# A minibinder at the strand edge of sodium channel subunit beta-4

The target, from sodium channel subunit beta-4: SNAEVSVGKATDIYAVNGTEILLPCTFSSAFGFEDLHFRWTYNSSDAFKILIEGTVKNEKSDPKVTLKDDDRITLVGSTKEKMNNISIVLRDLEFSDTGKYTCHVKNPKENNLQHHATIFLQVVDRLEE

The starting binder, 79 residues long: MEVTISEPFKKEDGSTYIAAILFVPDPDDPNKPKKYAYSQLFKVDSDDTTGEILTIEIGDATYTIRIVDPNGVVVDVKN

The two are predicted to dock like this:
């Protein structure tokens, strides 16, 4: 099966300025993975950034970060025992963090087929009804 | 309003956190998938979050989320 990516039930998440947020991401790997590549990207109307990327050696390993361009980002998931969790935490939220966050997974065992899912983050000064 | 709680995770200083995700129902059909959510992180004392009480403010309402087991919560609202 393909390495399908999931970011949960909601595609739009609201969070308060100055706080921190979990950007969830999991992937499926029914037939396993080896040298899996992952990446989180940020996109807004006038900016694009690669936030964090890395690899997971196999199903017995946790992720190894090979690039991180923002000290406020921490990889907090585990990929051992089919947990397949590559969620990140973004701390000290600023209004300019509003935008699209895309979790990407590429599994070489699937002929490098890429899977992705996107969360829109809206940073606000207070949560409203 | 539906609430889910993330698996506990550690920050670099060793402290444990969870994320609470509050899903807003579709106003036209409350049984359809949620369109957006409010999320906030909370520091907790341990990986066993049973009995933790979390608060999140949305508008003028305060939502109190009480964790009754690792995957279950009770939500109260106070204005």
């Amino acid at each position: 099966s393909n390495a399908e990516v999931s970011v949960g039930k909601a595609t739009d998440i609201y969070a308060v300025n100055g706080t921190e947020i979990l950007l969830p991401c999991t992937f499926s790997s029914a037939f396993g993975f080896e040298d899996l590549h992952f990446r989180w990207t940020y996109n807004s109307s006038d900016a694009f950034k690669i936030l964090i990327e890395g690899t997971v050696k196999n199903e017995k390993s946790d992720p190894k970060v090979t690039l991180k361009d923002d000290d406020r980002i921490t990889l907090v998931g585990s990929t051992k025992e089919k947990m397949n969790n590559i969620s990140i935490v973004l701390r000290d939220l600023e209004f300019s963090d509003t935008g699209k966050y895309t979790c990407h997974v590429k599994n070489p065992k699937e002929n490098n087929l890429q899977h992705h899912a996107t969360i829109f983050l809206q940073v606000v000064d207070r949560l409203e009804e | 309003m539906e609430v889910t709680i993330s698996e506990p995770f550690k920050k670099e200083d060793g402290s444990t956190y969870i994320a609470a995700i509050l899903f807003v129902p579709d106003p036209d059909d409350p049984n359809k998938p949620k369109k957006y959510a409010y999320s906030q992180l909370f520091k907790v004392d341990s990986d066993d979050t049973t009995g933790e009480i979390l608060t999140i403010e949305i508008g003028d309402a305060t939502y109190t989320i009480r964790i009754v087991d690792p995957n279950g919560v009770v939500v109260d609202v106070k204005n």

The site combined an exposed strand edge with a hydrophobic patch. The binder's fourth strand paired with the backbone of target Asp12 and Tyr14, while binder Phe9, Ala19 and Leu41 covered the patch formed by target Ile21, Leu22, Val76 and Val89. The binder's fifth strand and the following loop met the target's C-terminal tail, Arg126 to Glu129.

All structures were computed, and every verdict on binding came from a prediction about the interface, not from measurement. Each design was ranked against the template, the best variant up to that point, and its mutations were carried forward only if it became the new template.

## 1. Tyrosine 36 to lysine

With tyrosine 36 changed to lysine, predicted binding was enhanced. On the binder's fourth strand, Tyr36 had rested against target Asp12 and Tyr14. Lys36 instead reached target Glu129 and hydrogen-bonded to its backbone. Binder Ala37 gained contact with target Ile13, while binder Ile56 left target Leu127. A flexible, positive side chain plausibly suited the acidic end of the tail. This design became the template.

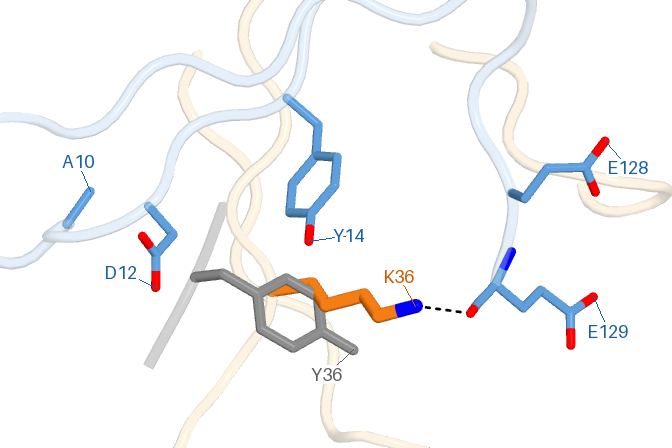
Tyrosine 36 to lysine, with the old side chain gray, the new one orange, and target residues including Asp12, Tyr14 and Glu129 blue. Dashes in these pictures mark polar contacts in a single prediction; the text goes by what most predictions agree on, which may be fewer bonds.

## 2. Proline 27 to aspartate and glutamate 52 to tyrosine

Under proline 27 to aspartate and glutamate 52 to tyrosine, modelled binding was far worse. Binder Pro27, in a loop, had only grazed target Glu129, and Glu52, on the binder's fifth strand, had no consistent partner. The variant could not be placed reliably on the target. A loosened loop or repulsion from the acidic tail may have contributed, but neither mutation was tested alone.

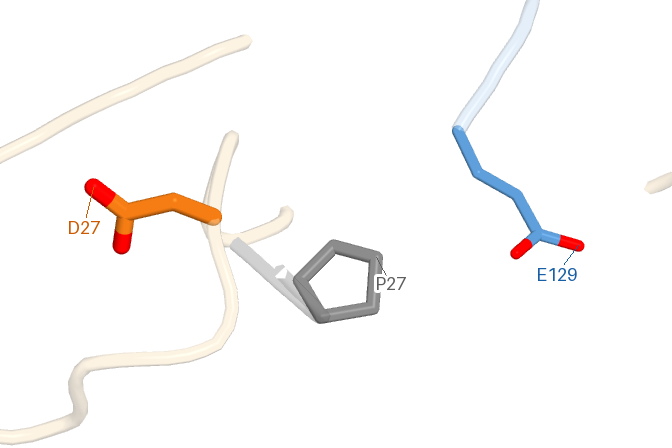
Proline 27 to aspartate near target Glu129, with the variant superimposed on the template's pose.

## 3. Glutamate 7 to isoleucine and serine 39 to phenylalanine

The binder bearing glutamate 7 to isoleucine and serine 39 to phenylalanine was predicted to underperform the template. Its loop residue Glu7 had touched target Met83, and its Ser39 had paired with the backbone of target Tyr14. Neither replacement held a lasting contact, and the binder sat differently. A rigid ring may have been hard to fit beside the paired strands, although the loop mutation could also have mattered.

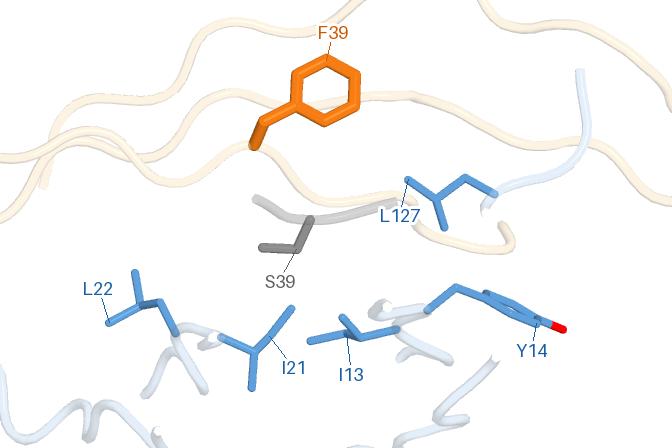
Serine 39 to phenylalanine, with target Ile13, Tyr14, Ile21 and Leu22.

## 4. Leucine 41 to arginine

With leucine 41 mutated to arginine, expected binding was greatly reduced. Leu41, on the binder's fourth strand, had nestled among target Glu20, Ile21, Leu22 and Val89. The arginine variant yielded no trustworthy arrangement of the complex. A long, charged side chain was probably costly to bury in this largely nonpolar patch, even with a glutamate nearby.

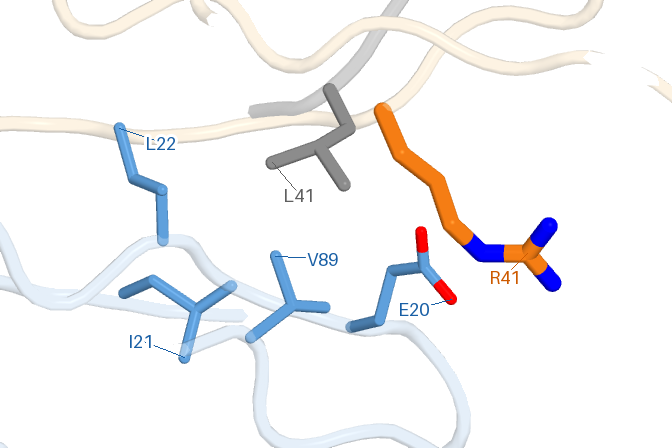
Leucine 41 to arginine, with target Glu20, Ile21, Leu22 and Val89.

## 5. Serine 6 to lysine

Under serine 6 to lysine, computed binding was essentially unaffected. Ser6, in a binder loop, had only brushed target Leu22. The longer lysine lay against target Leu22 and Pro24, and binder Ala37 picked up target Ala10. Extra contact from a mobile side chain apparently added little, and the template was retained.

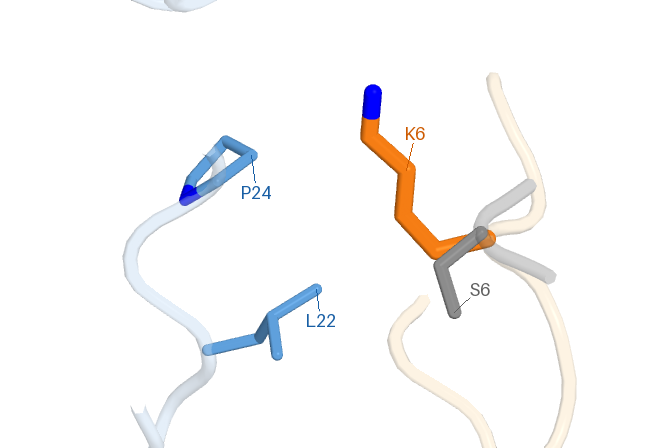
Serine 6 to lysine beside target Leu22 and Pro24.

## 6. Glutamate 2 to aspartate and alanine 37 to methionine

The binder carrying glutamate 2 to aspartate and alanine 37 to methionine fell below the template in predicted binding. Its Asp2 preserved the salt bridge to target Lys9. On the pairing strand, Met37 kept the backbone bond to target Tyr14 and spread across target Lys9 through Ile13, where alanine had packed only against Ile13. The added bulk may have crowded the strand edge, though the shorter acid's effect was not separated.

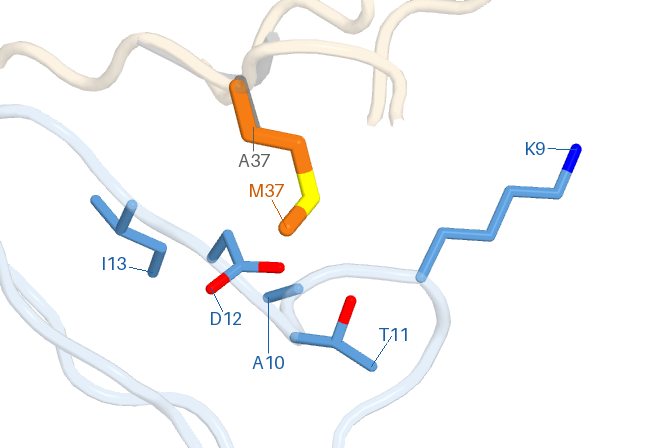
Alanine 37 to methionine along target Lys9 through Ile13.

## 7. Lysine 11 to methionine and serine 39 to glutamine

With lysine 11 to methionine and serine 39 to glutamine applied, predicted binding was greatly enhanced. On the binder's second strand, position 11 traded a salt bridge to target Glu20 for packing against target Val89 and Arg91. Binder Gln39 kept the backbone pairing with target Tyr14, lay against target Ile21 and Leu22, and hydrogen-bonded to the latter's backbone.

Strand pairing also extended, joining binder Lys35 to target Thr11 and Asp12, although binder Lys36 lost its bond to target Glu129 and binder Ala37 its contact with target Ile13. Methionine plausibly enlarged the nonpolar cover while glutamine reached a backbone group beyond serine's range, but neither could be credited alone. Both joined Lys36 in the new template.

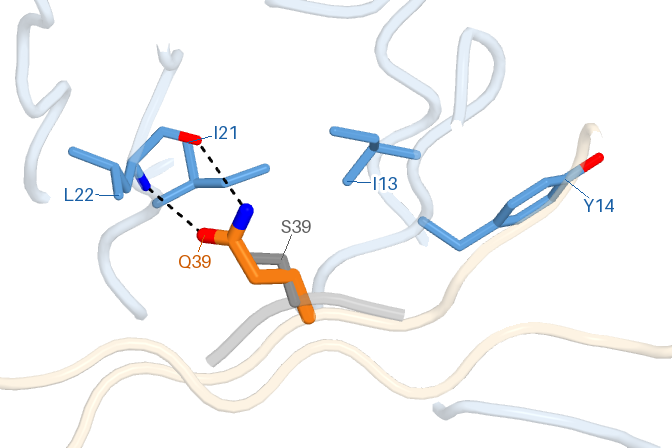
Serine 39 to glutamine, with target Ile13, Tyr14, Ile21 and Leu22.

## 8. Alanine 37 to leucine

Under alanine 37 to leucine, modelled binding was worse. Binder Ala37 had paired with the backbone of target Asp12 and Tyr14. Leucine touched target Lys9, Ala10 and Ile13 but kept only the bond to Tyr14, and binder Lys35 lost its pairing as well. As with methionine, the likely difficulty was bulk where the strands needed to lie close.

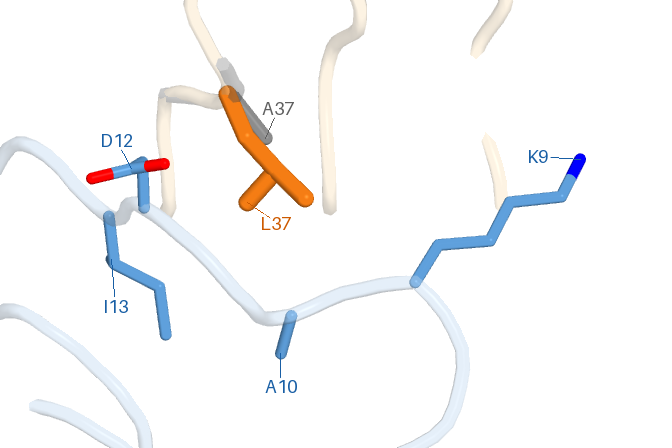
Alanine 37 to leucine beside target Lys9, Ala10, Asp12 and Ile13.

## 9. Tyrosine 38 to arginine

The binder bearing tyrosine 38 to arginine was predicted to perform like the template. Its Tyr38, on the pairing strand, had contacted target Tyr14 and Leu127 and hydrogen-bonded to the backbone of target Glu128. Arginine kept both tail interactions but left Tyr14, suggesting that the ring was dispensable. Elsewhere, binder Lys36 met target Asp12, and binder Ile56 parted from target Leu127.

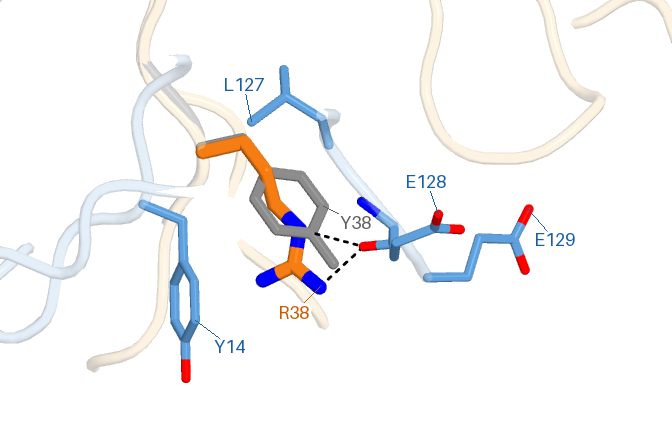
Tyrosine 38 to arginine, with target Tyr14 and Leu127 through Glu129.

## 10. Tyrosine 38 to phenylalanine

With tyrosine 38 changed to phenylalanine, computed binding was maintained. Removing the hydroxyl removed the bond to target Glu128, but the ring lay against target Tyr14, Leu127, Glu128 and Glu129. New hydrogen bonds linked binder Glu12 to target Thr74 and binder Tyr63 to target Glu129. Either the original bond mattered little or these contacts compensated.

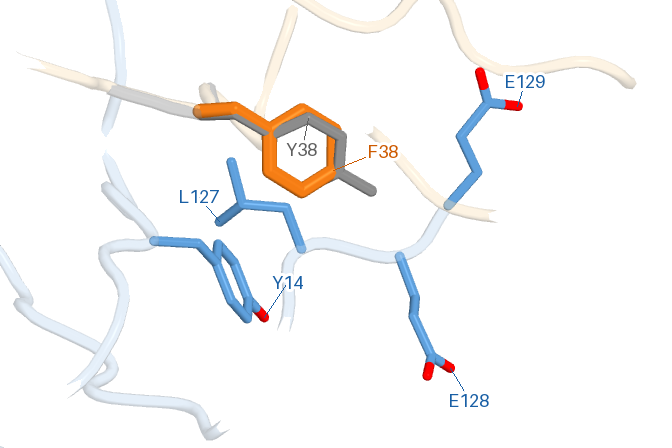
Tyrosine 38 to phenylalanine, with target Tyr14 and Leu127 through Glu129.

## 11. Lysine 35 to glycine

Under lysine 35 to glycine, expected binding was about the same. Binder Lys35 had paired with target Thr11 and Asp12, whereas glycine scarcely reached Asp12. Binder Ile56 also lost target Leu127. In exchange, binder Ala37 met target Ala10 and Ile13, and binder Glu12 hydrogen-bonded to target Thr74. This end of the pairing could apparently loosen at little net cost.

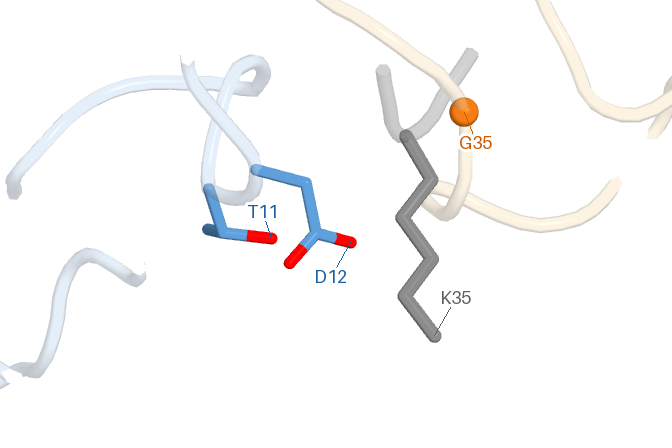
Lysine 35 to glycine opposite target Thr11 and Asp12.

## 12. Alanine 19 to leucine

The binder carrying alanine 19 to leucine fell far short of the template in predicted binding. From the binder's third strand, both side chains touched target Leu22. With leucine present, however, binder Leu41 lost that same partner, and binder Lys35 lost its bond to target Thr11. New packing of binder Glu2 against target Lys9 and binder Gln39 against target Ile13 did not compensate. Alanine had probably left room for target Leu22 to settle into the binder's sheet.

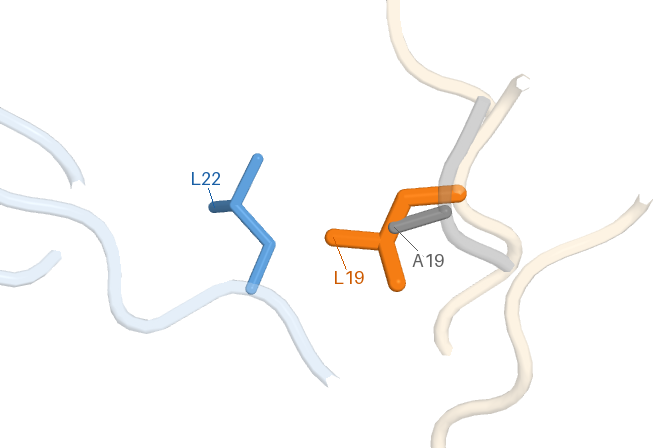
Alanine 19 to leucine facing target Leu22.

## 13. Tyrosine 17 to arginine and phenylalanine 23 to glutamate

With tyrosine 17 to arginine and phenylalanine 23 to glutamate applied, modelled binding was maintained. Both lay on the binder's third strand. Arg17 turned a glancing contact with target Glu20 into a salt bridge. Glu23 kept the ring's contacts with target Lys9 and Ala10 and hydrogen-bonded to the latter's backbone. The new polar interactions may only have repaid the cost of shedding water.

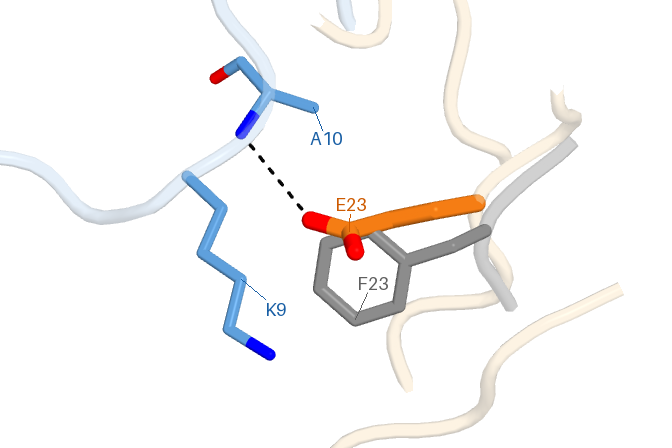
Phenylalanine 23 to glutamate beside target Lys9 and Ala10.

## 14. Glutamate 12 to aspartate

Under glutamate 12 to aspartate, predicted binding was essentially unchanged. Glu12, in a binder loop, had formed a salt bridge with target Lys68 and rested against target Thr74. The shorter acid lost the bridge but stayed against the threonine and hydrogen-bonded to it, seemingly an even exchange.

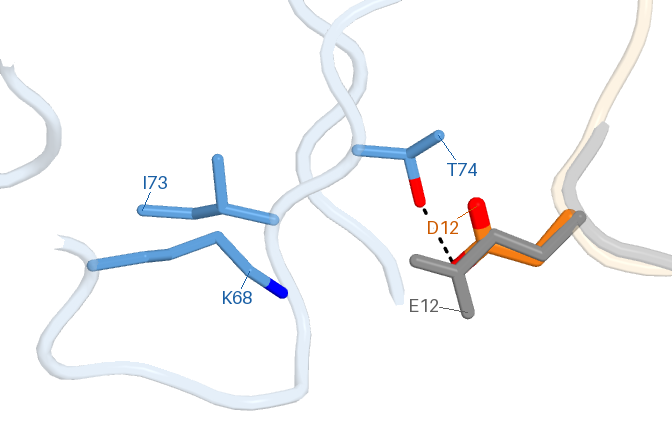
Glutamate 12 to aspartate near target Lys68, Ile73 and Thr74.

## 15. Glutamate 12 to threonine

The binder bearing glutamate 12 to threonine was computed to perform like the template. Threonine gave up the salt bridge to target Lys68 and only skimmed target Thr74. Since nothing replaced those contacts, this loop position probably contributed little, whichever of the three residues occupied it.

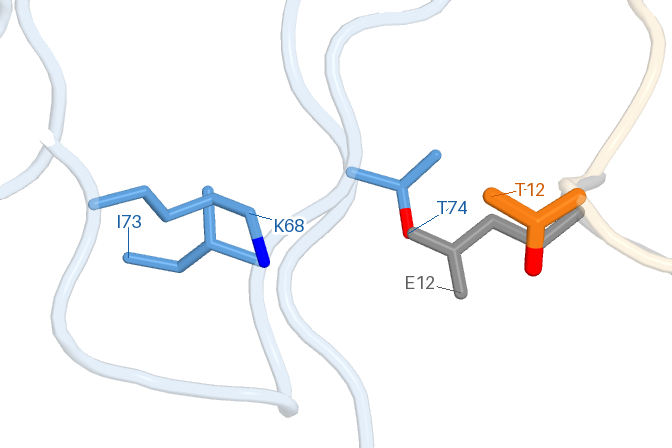
Glutamate 12 to threonine near target Lys68, Ile73 and Thr74.

## 16. Glutamate 2 to isoleucine and leucine 41 to serine

With glutamate 2 to isoleucine and leucine 41 to serine applied, expected binding held steady. Binder position 2 lost its salt bridge to target Lys9, and Ser41 retained only target Glu20 among leucine's partners. Binder Glu12, Tyr17 and Tyr38 gained interactions with target Thr74, Glu20 and Glu128, respectively, while binder Ile58 left target Glu129. The contacts did not readily explain why so much lost packing was tolerated.

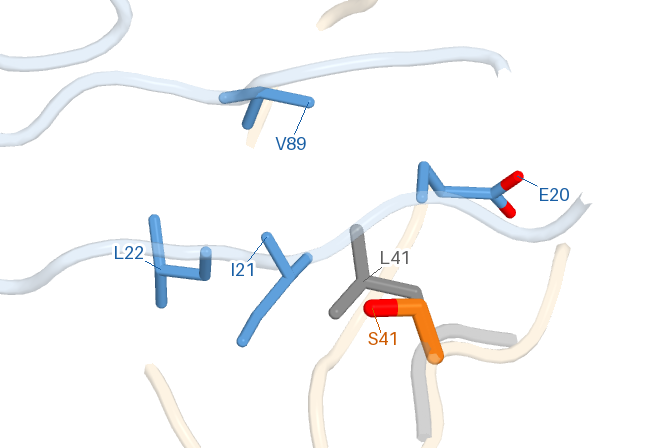
Leucine 41 to serine, with target Glu20, Ile21, Leu22 and Val89.

## 17. Serine 6 to leucine and glycine 59 to tyrosine

Under serine 6 to leucine and glycine 59 to tyrosine, computed binding was worse. Binder Leu6 met target Pro24 in place of serine's faint contact with target Leu22. Binder Gly59 had hydrogen-bonded through its backbone to target Arg126 and Leu127. Tyrosine kept only the Leu127 bond and leaned against target Arg126 and Glu128. Binder Lys35 lost its strand pairing, and binder Ile58 lost target Glu129. Glycine may have allowed a loop shape suited to the tail, but neither mutation was isolated.

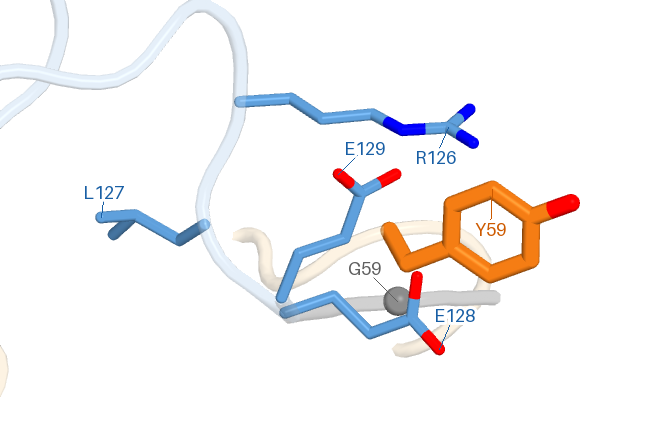
Glycine 59 to tyrosine along target Arg126 through Glu129.

## 18. Leucine 41 to phenylalanine

The binder bearing leucine 41 to phenylalanine was predicted to underperform the template. The ring kept leucine's contacts with target Glu20, Ile21, Leu22 and Val89, and binder Glu12 gained a hydrogen bond to target Thr74. However, binder Phe9 lost target Leu22, and binder Met11 lost target Val89. Taken with arginine and serine, this suggested that position 41 tolerated shrinking more readily than enlargement.

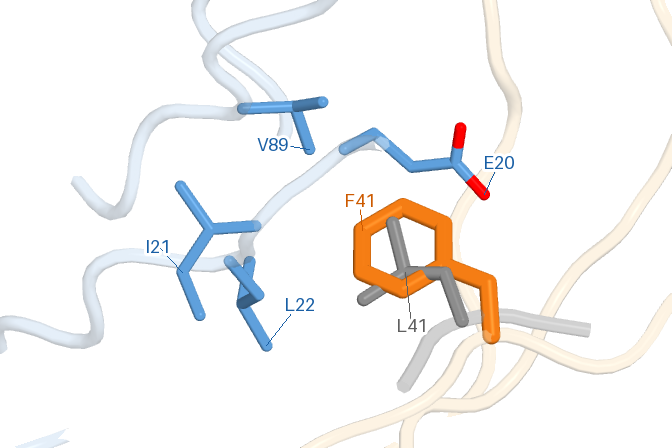
Leucine 41 to phenylalanine, with target Glu20, Ile21, Leu22 and Val89.

## What the target asked of a binder

Design 7 ranked highest, far above the start in predicted binding, with a confidently modelled interface. It combined tyrosine 36 to lysine, lysine 11 to methionine and serine 39 to glutamine.

Its sequence was: MEVTISEPFKMEDGSTYIAAILFVPDPDDPNKPKKKAYQQLFKVDSDDTTGEILTIEIGDATYTIRIVDPNGVVVDVKN

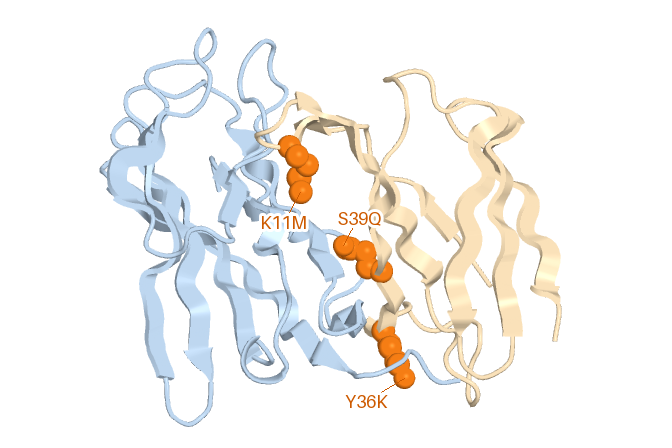
The whole final complex, with the target pale blue, the binder pale orange, and side chains that differ from the start as orange spheres.

The predictions favored a binder strand paired with target Thr11, Asp12 and Tyr14, carrying lysine at position 36 and a small residue at 37. Beside it, they favored nonpolar cover of target Leu22 and Val89 by binder Phe9, Met11, Ala19 and Leu41, with Gln39 reaching the target backbone. The support for Met11 and Gln39 applied to them as a pair. At the target's tail, binder position 38 accepted tyrosine, phenylalanine or arginine, while Ile56, Ile58, Gly59 and Asp60 supplied packing, backbone bonds and a salt bridge.

The peripheral salt bridges from binder positions 2 and 12 appeared dispensable. What the predictions chiefly disfavored was added bulk in close quarters: leucine at binder position 19 or 37, and phenylalanine or arginine at 41. Aromatic residues at 39 and 59, and the replacement of binder Pro27 or Glu52, were also suspect, though only on the evidence of paired mutations.